# Side-chain recognition between an antibody Fv and an ester cyclase

The target is an ester cyclase from Nitrososphaerota: MSANEPLREIVRKLAKTFNDPQTREMSYFEFYDDSLIIHGFPTNLPRNKEGFKQFIYLLWNAFPDIRIIFDDIIIEENKVVCRYTLLGTHKGEFLGMPPTNKTFRVNGMTIFYFQDKKCVQRWNLVNMTSLIEQLKP

The starting Fv, numbered sequentially along each chain, is: VH: EVQLVESGGGLVQPGGSLKLSCAASGFTFSEYLMNWVRQAPGKGLEWVARINSEKNDYDTYYADSVKDRFTISRDDSKNTAYLQMNNLKTEDTAVYYCARDLAGLGNKPGYWGQGTLVTVSS VL: QTVVTQEPSLTVSPGGTVTLTCGSSTGAKVDSYLANWVQQKPGQAPRGLIGSMGKRLSGTPARFSGSLLGGKAALTLSGVQPEDEAEYYCLLMNKDNTVFGGGTKLTVL

Predicted starting complex, target first:
């Protein structure tokens, strides 16, 4: 049995959970260890699980229908690299921008580092410039 | 308008069984998880059970106080959630509410029914 | 067995400020993002007040705010009105369960 198969299923479930407004608040952060270190998120937030939660909740509140699609999943040992598409509709305040009802579609990449089936570190890059441009009136 | 209407409450003796129904309308029922919450007379709220949507494999969860005695289920074709209660005890006496959201979802308030009374008494 | 603890009752004068707290029986820090608040008036089903991140739900007056205070979830009412007299429950939602606090009866005198 390949060590890669469990991690592939974990990230598929992680995306499914992130995309489900019914269960995501209860279940999404269980994929992450309490010692989580994050990179590539706004610098005004702590680089830990609490800061990560704060940012993800801002996303969910601003874009209730947000979806992440993992277009590629590449696994090496305990690292999982995902190339992804992020989609949503601007229904709430986001980083000082009042809602515009505009839809967006942006690309990104992320690296998950797993230990004992929990993410202990995550690097993320998303095209924030494109996102902001798509949400402008 | 979202509506949740509970039914099936009544008087039952200890050790008996009862099945509650929650008829839903005003939303796409099959896309939402459902909860049962109870409130004993003069007491606080106690969560009882939750059932996820088909998208989440209809996973079920139960409070320890009712585990192995109560079964939550749903029929998406009838827009109805159910609570089968077996081996009832006097401490199960309560108003039983069904709820789609307990506090709220997004910018919308939670949706609760008006409740149905279950009395377990000799 | 996690028990969620709330003050059984509190009294406040109209226009006053009161803070309700919600803590774990084990003393563990409460995750304010998972703590939600509902209001129940006599003879009515509960209604949501505060969702995740202290977010006011539709219809929740601005005098209600949710926060974290000393490892507990907190609900603060500033400028209390007579209609705020009610029972207030916090709830902690997890994948496997949901736990309500015992409720705080708020009396406005």
């Amino acid at each position: 049995m390949s060590a890669n198969e469990p991690l592939r299923e974990i990230v598929r479930k992680l995306a499914k959970t992130f995309n489900d407004p019914q269960t995501r608040e209860m279940s999404y952060f269980e994929f992450y260890d309490d010692s989580l270190i994050i990179h590539g998120f706004p610098t005004n937030l702590p680089r830990n699980k609490e800061g990560f939660k704060q940012f993800i909740y801002l996303l969910w509140n601003a874009f209730p229908d947000i979806r992440i699609i993992f277009d590629d999943i590449i696994i090496e040992e305990n690292k999982v690299v995902c190339r992804y598409t992020l989609l949503g509709t601007h229904k709430g305040e986001f980083l000082g921008m009042p809602p515009t009802n505009k839809t967006f579609r942006v690309n990104g990449m992320t690296i998950f580092y797993f230990q004992d089936k929990k993410c202990v570190q995550r690097w993320n890059l998303v095209n924030m410039t494109s996102l902001i441009e798509q949400l402008k009136p | 308008e979202v509506q949740l209407v509970e039914s099936g409450g009544g008087l039952v003796q200890p050790g008996g069984s009862l099945k509650l129904s929650c008829a839903a309308s005003g939303f796409t029922f099959s896309e939402y998880l459902m909860n049962w919450v109870r409130q004993a007379p003069g007491k606080g709220l106690e969560w009882v059970a939750r059932i996820n949507s088909e998208k989440n494999d209809y996973d079920t969860y139960y409070a320890d106080s009712v585990k192995d005695r109560f079964t939550i289920s749903r029929d998406d074709s009838k827009n109805t959630a159910y609570l089968q209660m077996n081996n009832l005890k006097t401490e199960d006496t309560a108003v039983y509410y069904c709820a789609r959201d307990l506090a709220g979802l997004g910018n919308k308030p939670g949706y609760w029914g008006q409740g149905t009374l279950v009395t377990v008494s000799s | 067995q996690t028990v969620v603890t709330q003050e059984p009752s509190l009294t406040v004068s109209p226009g006053g400020t009161v803070t309700l707290t919600c803590g774990s029986s084990t003393g563990a820090k409460v995750d304010s993002y998972l703590a939600n608040w509902v209001q129940q008036k006599p003879g009515q089903a509960p209604r949501g007040l505060i969702g995740s991140m202290g977010k006011r739900l539709s219809g929740t007056p601005a005098r209600f705010s949710g926060s974290l205070l000393g490892g507990k979830a907190a609900l603060t009412l500033s400028g209390v009105q007579p209609e705020d007299e009610a029972e207030y429950y916090c709830l902690l939602m997890n994948k496997d369960n949901t736990v309500f606090g015992g409720g705080t009866k708020l009396t406005v005198l």

All structures and binding effects described here are computed predictions that await experimental testing.

## Mutant 1

VH L33→K + VL L34→I underperforms the parent sequence in silico by a wide margin. Originally, VH L33 rests against target Q22, while VL L34 grazes target E25 and Y57. The mutant cannot be placed reliably on the target. Charge at a packing position may be costly, but the two mutations are not separated.

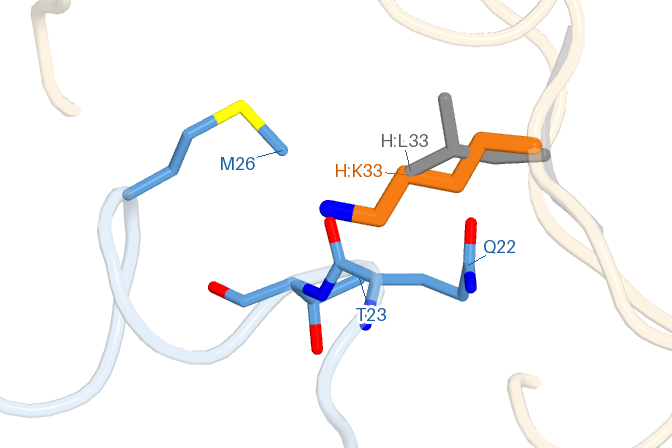
VH L33→K is overlaid on the parent pose near target Q22, T23 and M26, with the old side chain gray, the new orange and the target residues blue. Dashes in these pictures mark polar contacts in a single prediction; only those that persist from model to model count as bonds in the text.

## Mutant 2

VH L33→D + VL L34→F + VL S52→D also underperforms badly, with no dependable pose. In the parent sequence, VL S52 lies against target Y57 and VL L34 near target E25. Added acid and bulk may suit this aromatic, acidic patch poorly, and VH 33 again trades a hydrophobic side chain for a charged one.

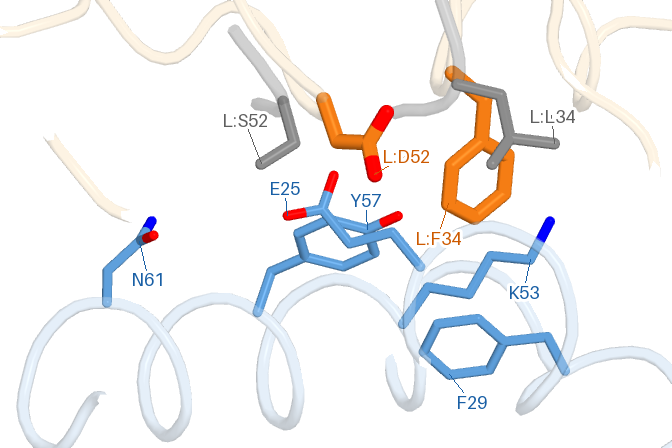
VL L34→F + VL S52→D is overlaid on the parent pose near target E25 and Y57.

## Mutant 3

VH L33→F + VH N107→Q roughly matches the parent sequence and is not kept. Phenylalanine extends the packing from target Q22 to T23 and M26, while VH 107 still only brushes target K91. Losses elsewhere, including VH Y32 against target Q22, may offset the wider contact.

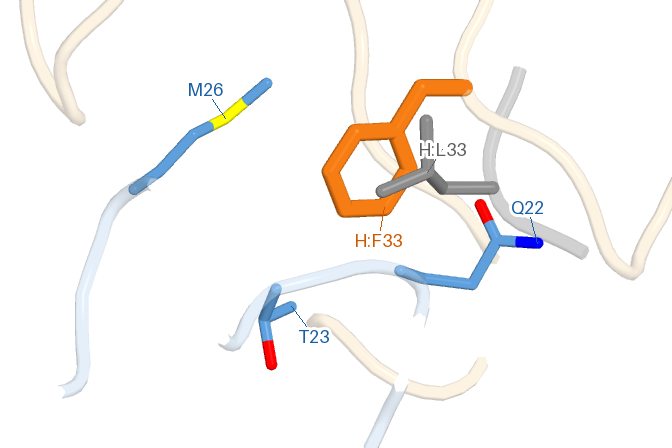
VH L33→F appears with target Q22, T23 and M26.

## Mutant 4

With VH N52→Q + VL K55→I, predicted binding is about unchanged, and the parent sequence stays. Either amide at VH 52 skims target T23. Isoleucine meets target N61 as lysine does, suggesting that this contact needs no positive charge.

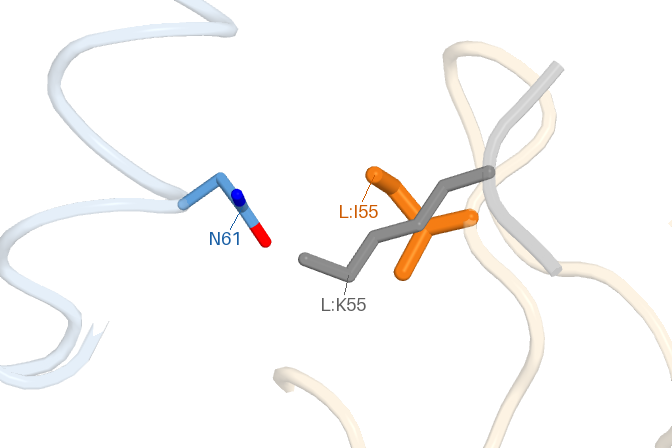
VL K55→I is shown beside target N61.

## Mutant 5

VH L33→F + VH R50→P underperforms severely in silico. The original residues contact target Q22 and M26 respectively, and the mutant has no credible pose. Because mutant 3 tolerates the phenylalanine, proline is the likelier cause, perhaps by distorting the backbone at the base of CDR-H2.

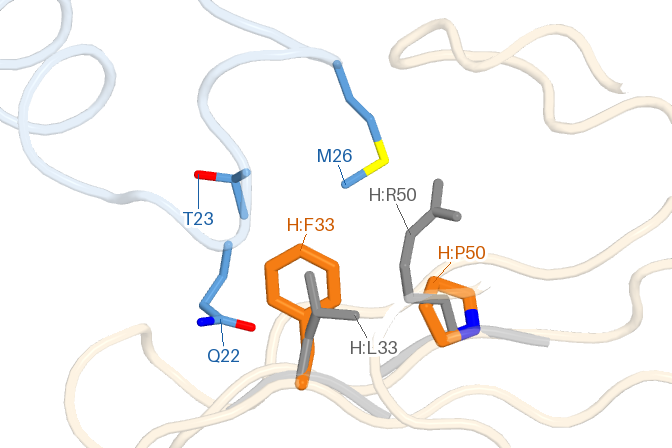
VH L33→F + VH R50→P is overlaid on the parent pose near target Q22, T23 and M26.

## Mutant 6

VH E31→K + VH D57→T comes out about level with the parent sequence and is set aside. VH K31 gains a backbone hydrogen bond to target Q22, while VH T57 loses a marginal contact with target K16. The salt bridge from VL D31 to target K53 also disappears, possibly cancelling any benefit.

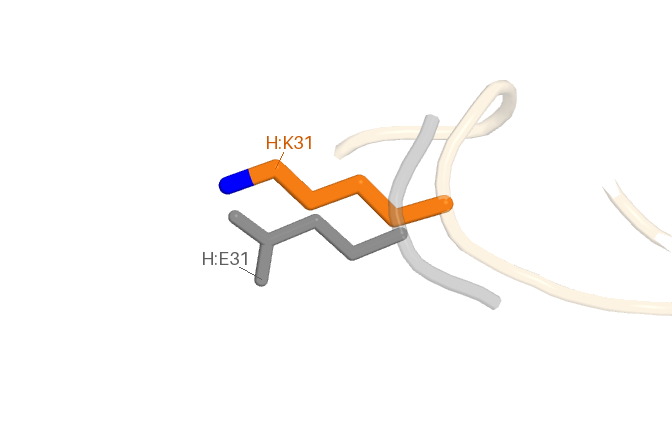
VH E31→K is shown with no target residue close enough to draw.

## Mutant 7

The combination VH E31→S + VH K55→A + VL M53→R greatly underperforms. In the parent sequence, VH E31 grazes target Q22, VH K55 makes a backbone hydrogen bond to target K16, and VL M53 nestles against target Y57 and L58. Arginine may fit that hydrophobic pair poorly, though no reliable pose confirms this.

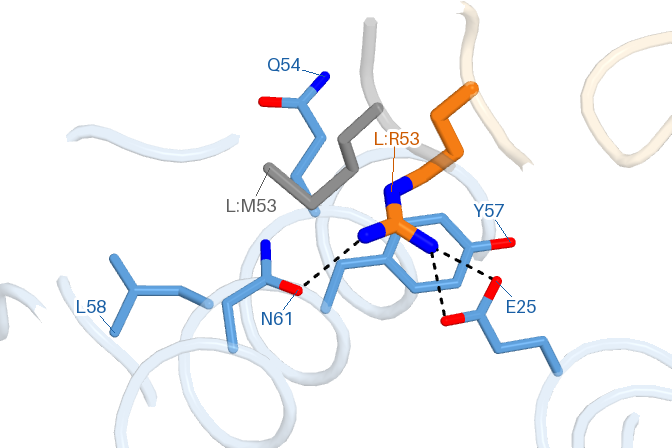
VL M53→R appears with target Q54, Y57 and L58.

## Mutant 8

VH R50→W + VH L105→D + VL K95→N underperforms sharply in silico, leaving its placement uncertain. All three original residues engage one target loop: VH R50 packs against M26, VH L105 covers P21 and Q22, and VL K95 pairs backbone to backbone with M26. Either tryptophan's bulk or aspartate's charge could disturb this fit.

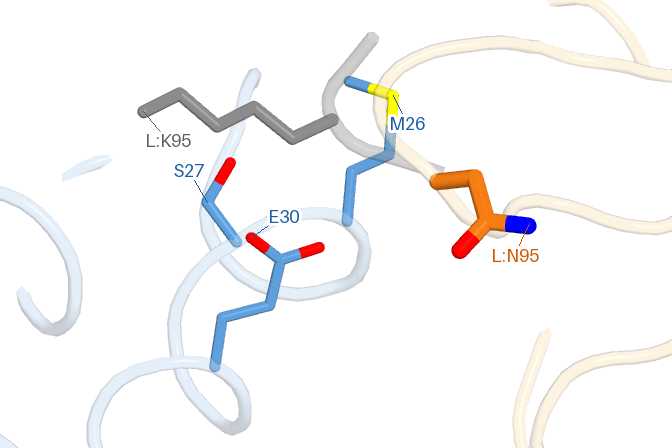
VL K95→N is overlaid on the parent pose near target M26, S27 and E30.

## Mutant 9

VH L102→Y + VH L105→I + VL L34→I outperforms in silico and becomes the parent sequence. The pose shifts: whereas VH L105 lies on target P21 and Q22, VH I105 packs against target E25, W60 and N61 and forms a backbone hydrogen bond to R24. VH Y102 just reaches target N61, and VL I34 keeps leucine's light contacts.

Elsewhere, VH L33 picks up target P21, and VH R50 hydrogen-bonds to target Q22. Bridging the target's loop and helix plausibly helps, although no single mutation can take the credit.

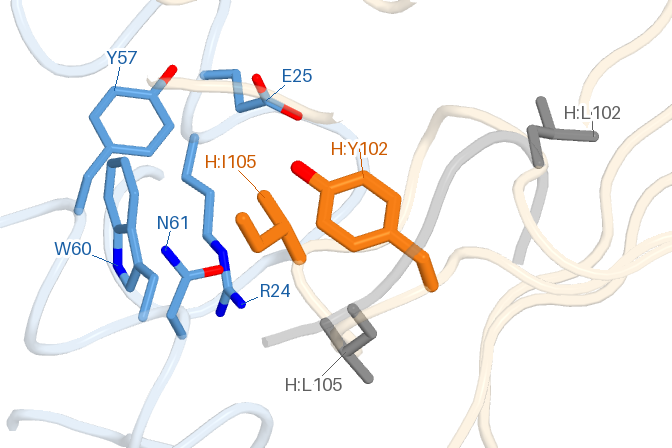
VH L105→I + VH L102→Y appears near target R24, E25, W60 and N61, with the earlier binder laid onto the mutant's pose.

## Mutant 10

Against the new parent sequence, VH E31→D + VL I34→E + VL D96→G underperforms heavily and yields no trustworthy pose. Glutamate at VL 34 may repel target E25. The other mutations could disturb the VH E31 salt bridge with target K91 and the VL D96 backbone hydrogen bond to target Q22.

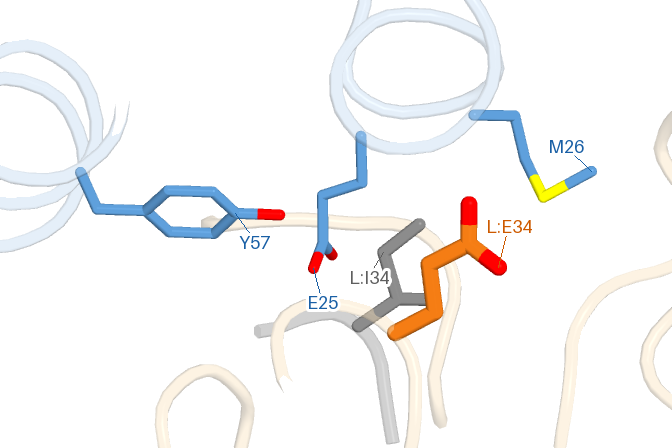
VL I34→E is shown with target E25, M26 and Y57.

## Mutant 11

VL M93→I + VL D96→Y markedly underperforms in silico. Isoleucine preserves the packing against target M26, but tyrosine only brushes target Q22, losing the backbone hydrogen bond. Another, from VH G104 to target R24, also goes, so weaker anchoring of the target loop is a plausible explanation.

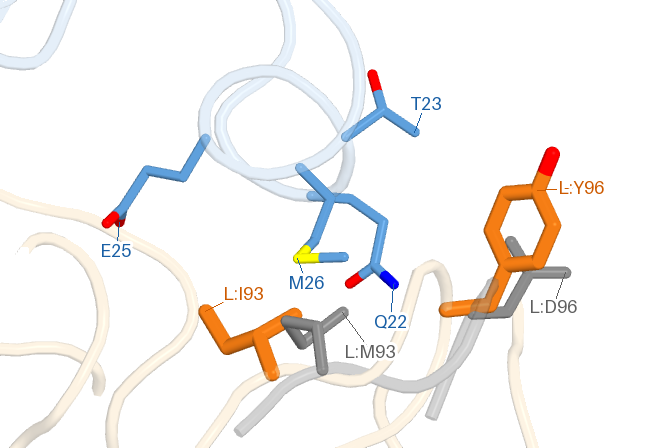
VL M93→I + VL D96→Y appears with target Q22, T23, E25 and M26.

## Mutant 12

VH Y102→I + VL S52→N + VL M93→Y falls far below the parent sequence, with no reliable pose. Beforehand, VH Y102 skims target N61, VL M93 contacts target M26, and VL S52 hydrogen-bonds to target E25 while lying against Y57. Larger side chains may crowd the two VL sites.

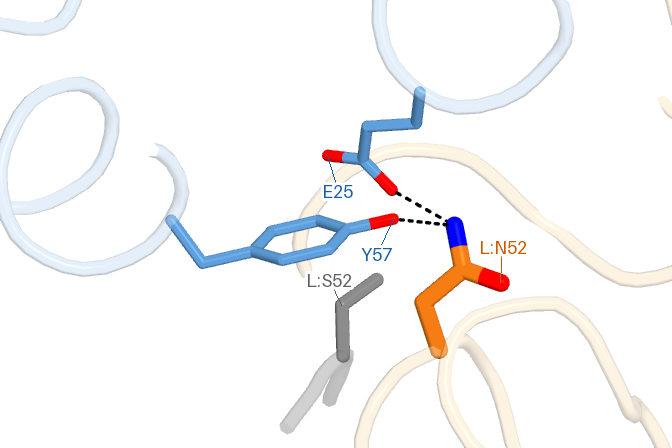
VL S52→N is shown beside target E25 and Y57.

## Mutant 13

The pair VL I34→H + VL S52→Y strongly underperforms in silico, and its contacts cannot be assigned. Both positions face target E25 and Y57. Two rings may not fit there, and replacing serine risks its hydrogen bond to target E25.

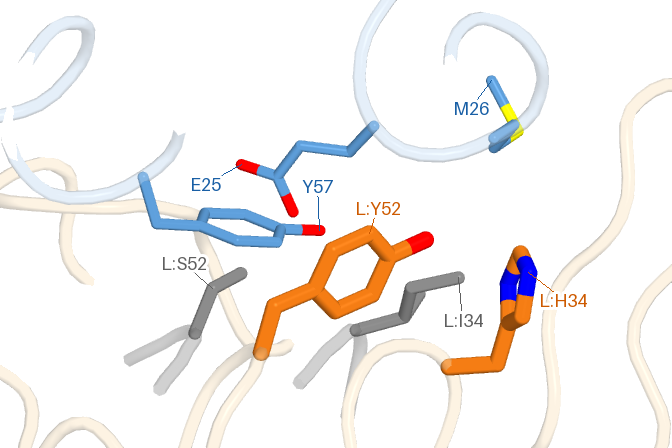
VL I34→H + VL S52→Y appears with target E25, M26 and Y57.

## Mutant 14

VL A35→P + VL N97→L outperforms the parent sequence in silico, and both mutations are carried forward. Neither original residue contacts the target steadily. Proline does not either, and leucine merely grazes target Q22.

Neighbouring VL D96, however, gains packing against target T23 and hydrogen bonds to the backbone and side chain of target S27. VH E31 also loses its close approach to the like-charged target D65. The benefit therefore seems indirect, perhaps through loop positioning, and comes despite lost packing between VH I105 and target E25.

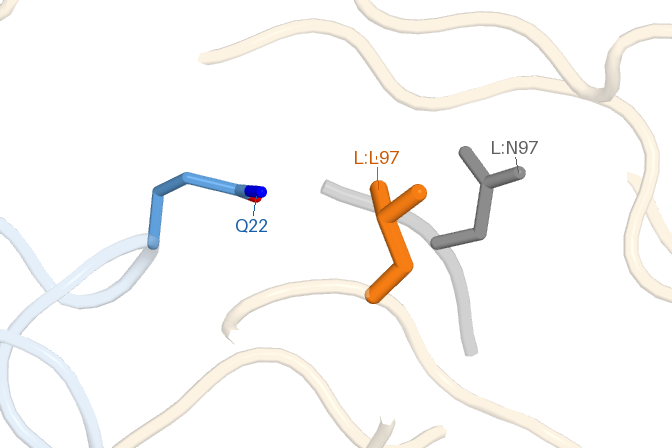
VL N97→L is shown beside target Q22.

## Mutant 15

VH P109→T + VL K55→Q underperforms the updated parent sequence by a large margin, without a dependable pose. VH P109 has no stable target contact and VL K55 scarcely reaches target N61, so contacts do not explain the result. Proline may help shape CDR-H3.

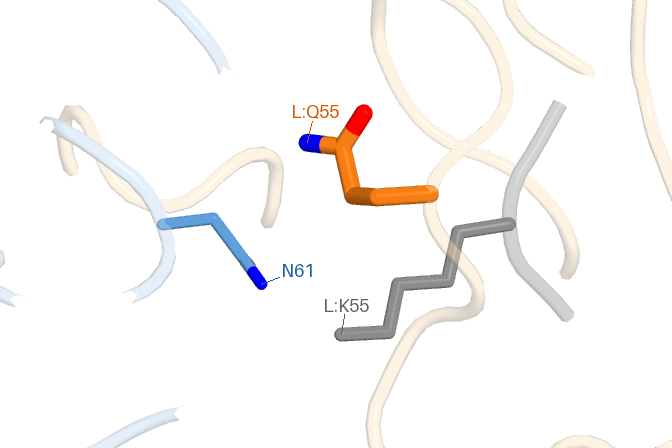
VL K55→Q appears next to target N61.

## Mutant 16

In silico, VH L33→K + VH N107→V + VL S32→V underperforms drastically and cannot be placed with confidence. In the parent sequence, VH L33 covers target P21 and Q22, VH N107 hydrogen-bonds to the backbone and side chain of Q22, and VL S32 skims target E50. Valine lacks asparagine's hydrogen-bonding amide, and charge at VH 33 once more accompanies a steep loss.

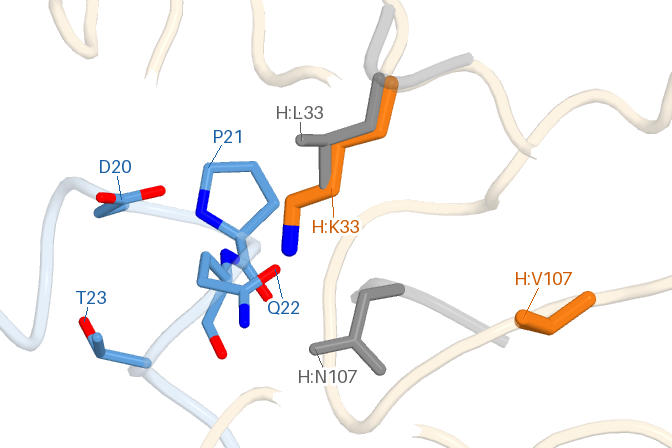
VH L33→K + VH N107→V is overlaid on the parent pose near target D20, P21, Q22 and T23.

## Mutant 17

VH N56→S + VL D31→F + VL Y33→R greatly underperforms and adopts a different pose. Serine loosens the contact with target D20, and phenylalanine forfeits the salt bridge to target K53. Arginine keeps target Y57 and pairs with E25, but gives up tyrosine's packing along target E50, K53 and Q54 and its hydrogen bonds. The new salt bridge apparently cannot repay these combined losses.

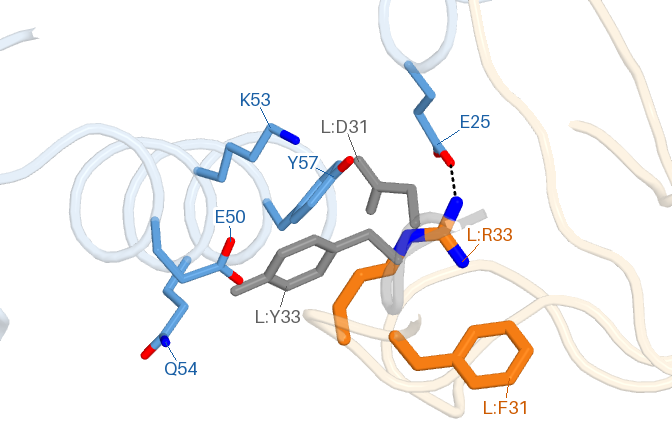
VL D31→F + VL Y33→R appears with target E25, E50, K53, Q54 and Y57.

## What the target asks of a binder

The best design is mutant 14, which carries VH L102→Y + VH L105→I + VL L34→I + VL A35→P + VL N97→L. It far outperforms the starting Fv in silico, and its interface is predicted with moderate confidence.

Its sequence is: VH: EVQLVESGGGLVQPGGSLKLSCAASGFTFSEYLMNWVRQAPGKGLEWVARINSEKNDYDTYYADSVKDRFTISRDDSKNTAYLQMNNLKTEDTAVYYCARDYAGIGNKPGYWGQGTLVTVSS VL: QTVVTQEPSLTVSPGGTVTLTCGSSTGAKVDSYIPNWVQQKPGQAPRGLIGSMGKRLSGTPARFSGSLLGGKAALTLSGVQPEDEAEYYCLLMNKDLTVFGGGTKLTVL

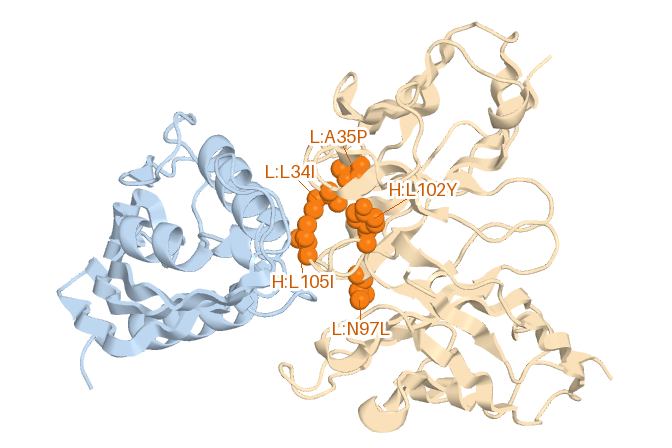
The final complex shows the target in pale blue and the binder in pale orange, with mutated side chains as orange spheres.

The predictions favor a binder that holds both the target's D20–M26 loop and its helical surface from E50 to N61. On the loop, they favor polar partners: VH R50 and VH N107 for target Q22, VH N52 for target D20, VH K108 and a small VL S52 for target E25, and VL D96 for the adjacent target S27. Hydrophobic side chains complete the fit, with VH L33 on target P21 and VL I34 and VL M93 on target M26.

On the helical surface, the favored pattern is an aromatic, hydrogen-bonding VL Y33, an acidic VL D31 opposite target K53, and a nonpolar VL M53 against target Y57. Aliphatic VH I105 links target W60 and N61 to the loop.

The predictions disfavor combinations that put charge at VH 33, acid or rings at VL 34, or larger residues at VL 52, as well as those replacing VH R50 or VL D96. Because every mutant carries several mutations, these preferences remain inferences about individual positions.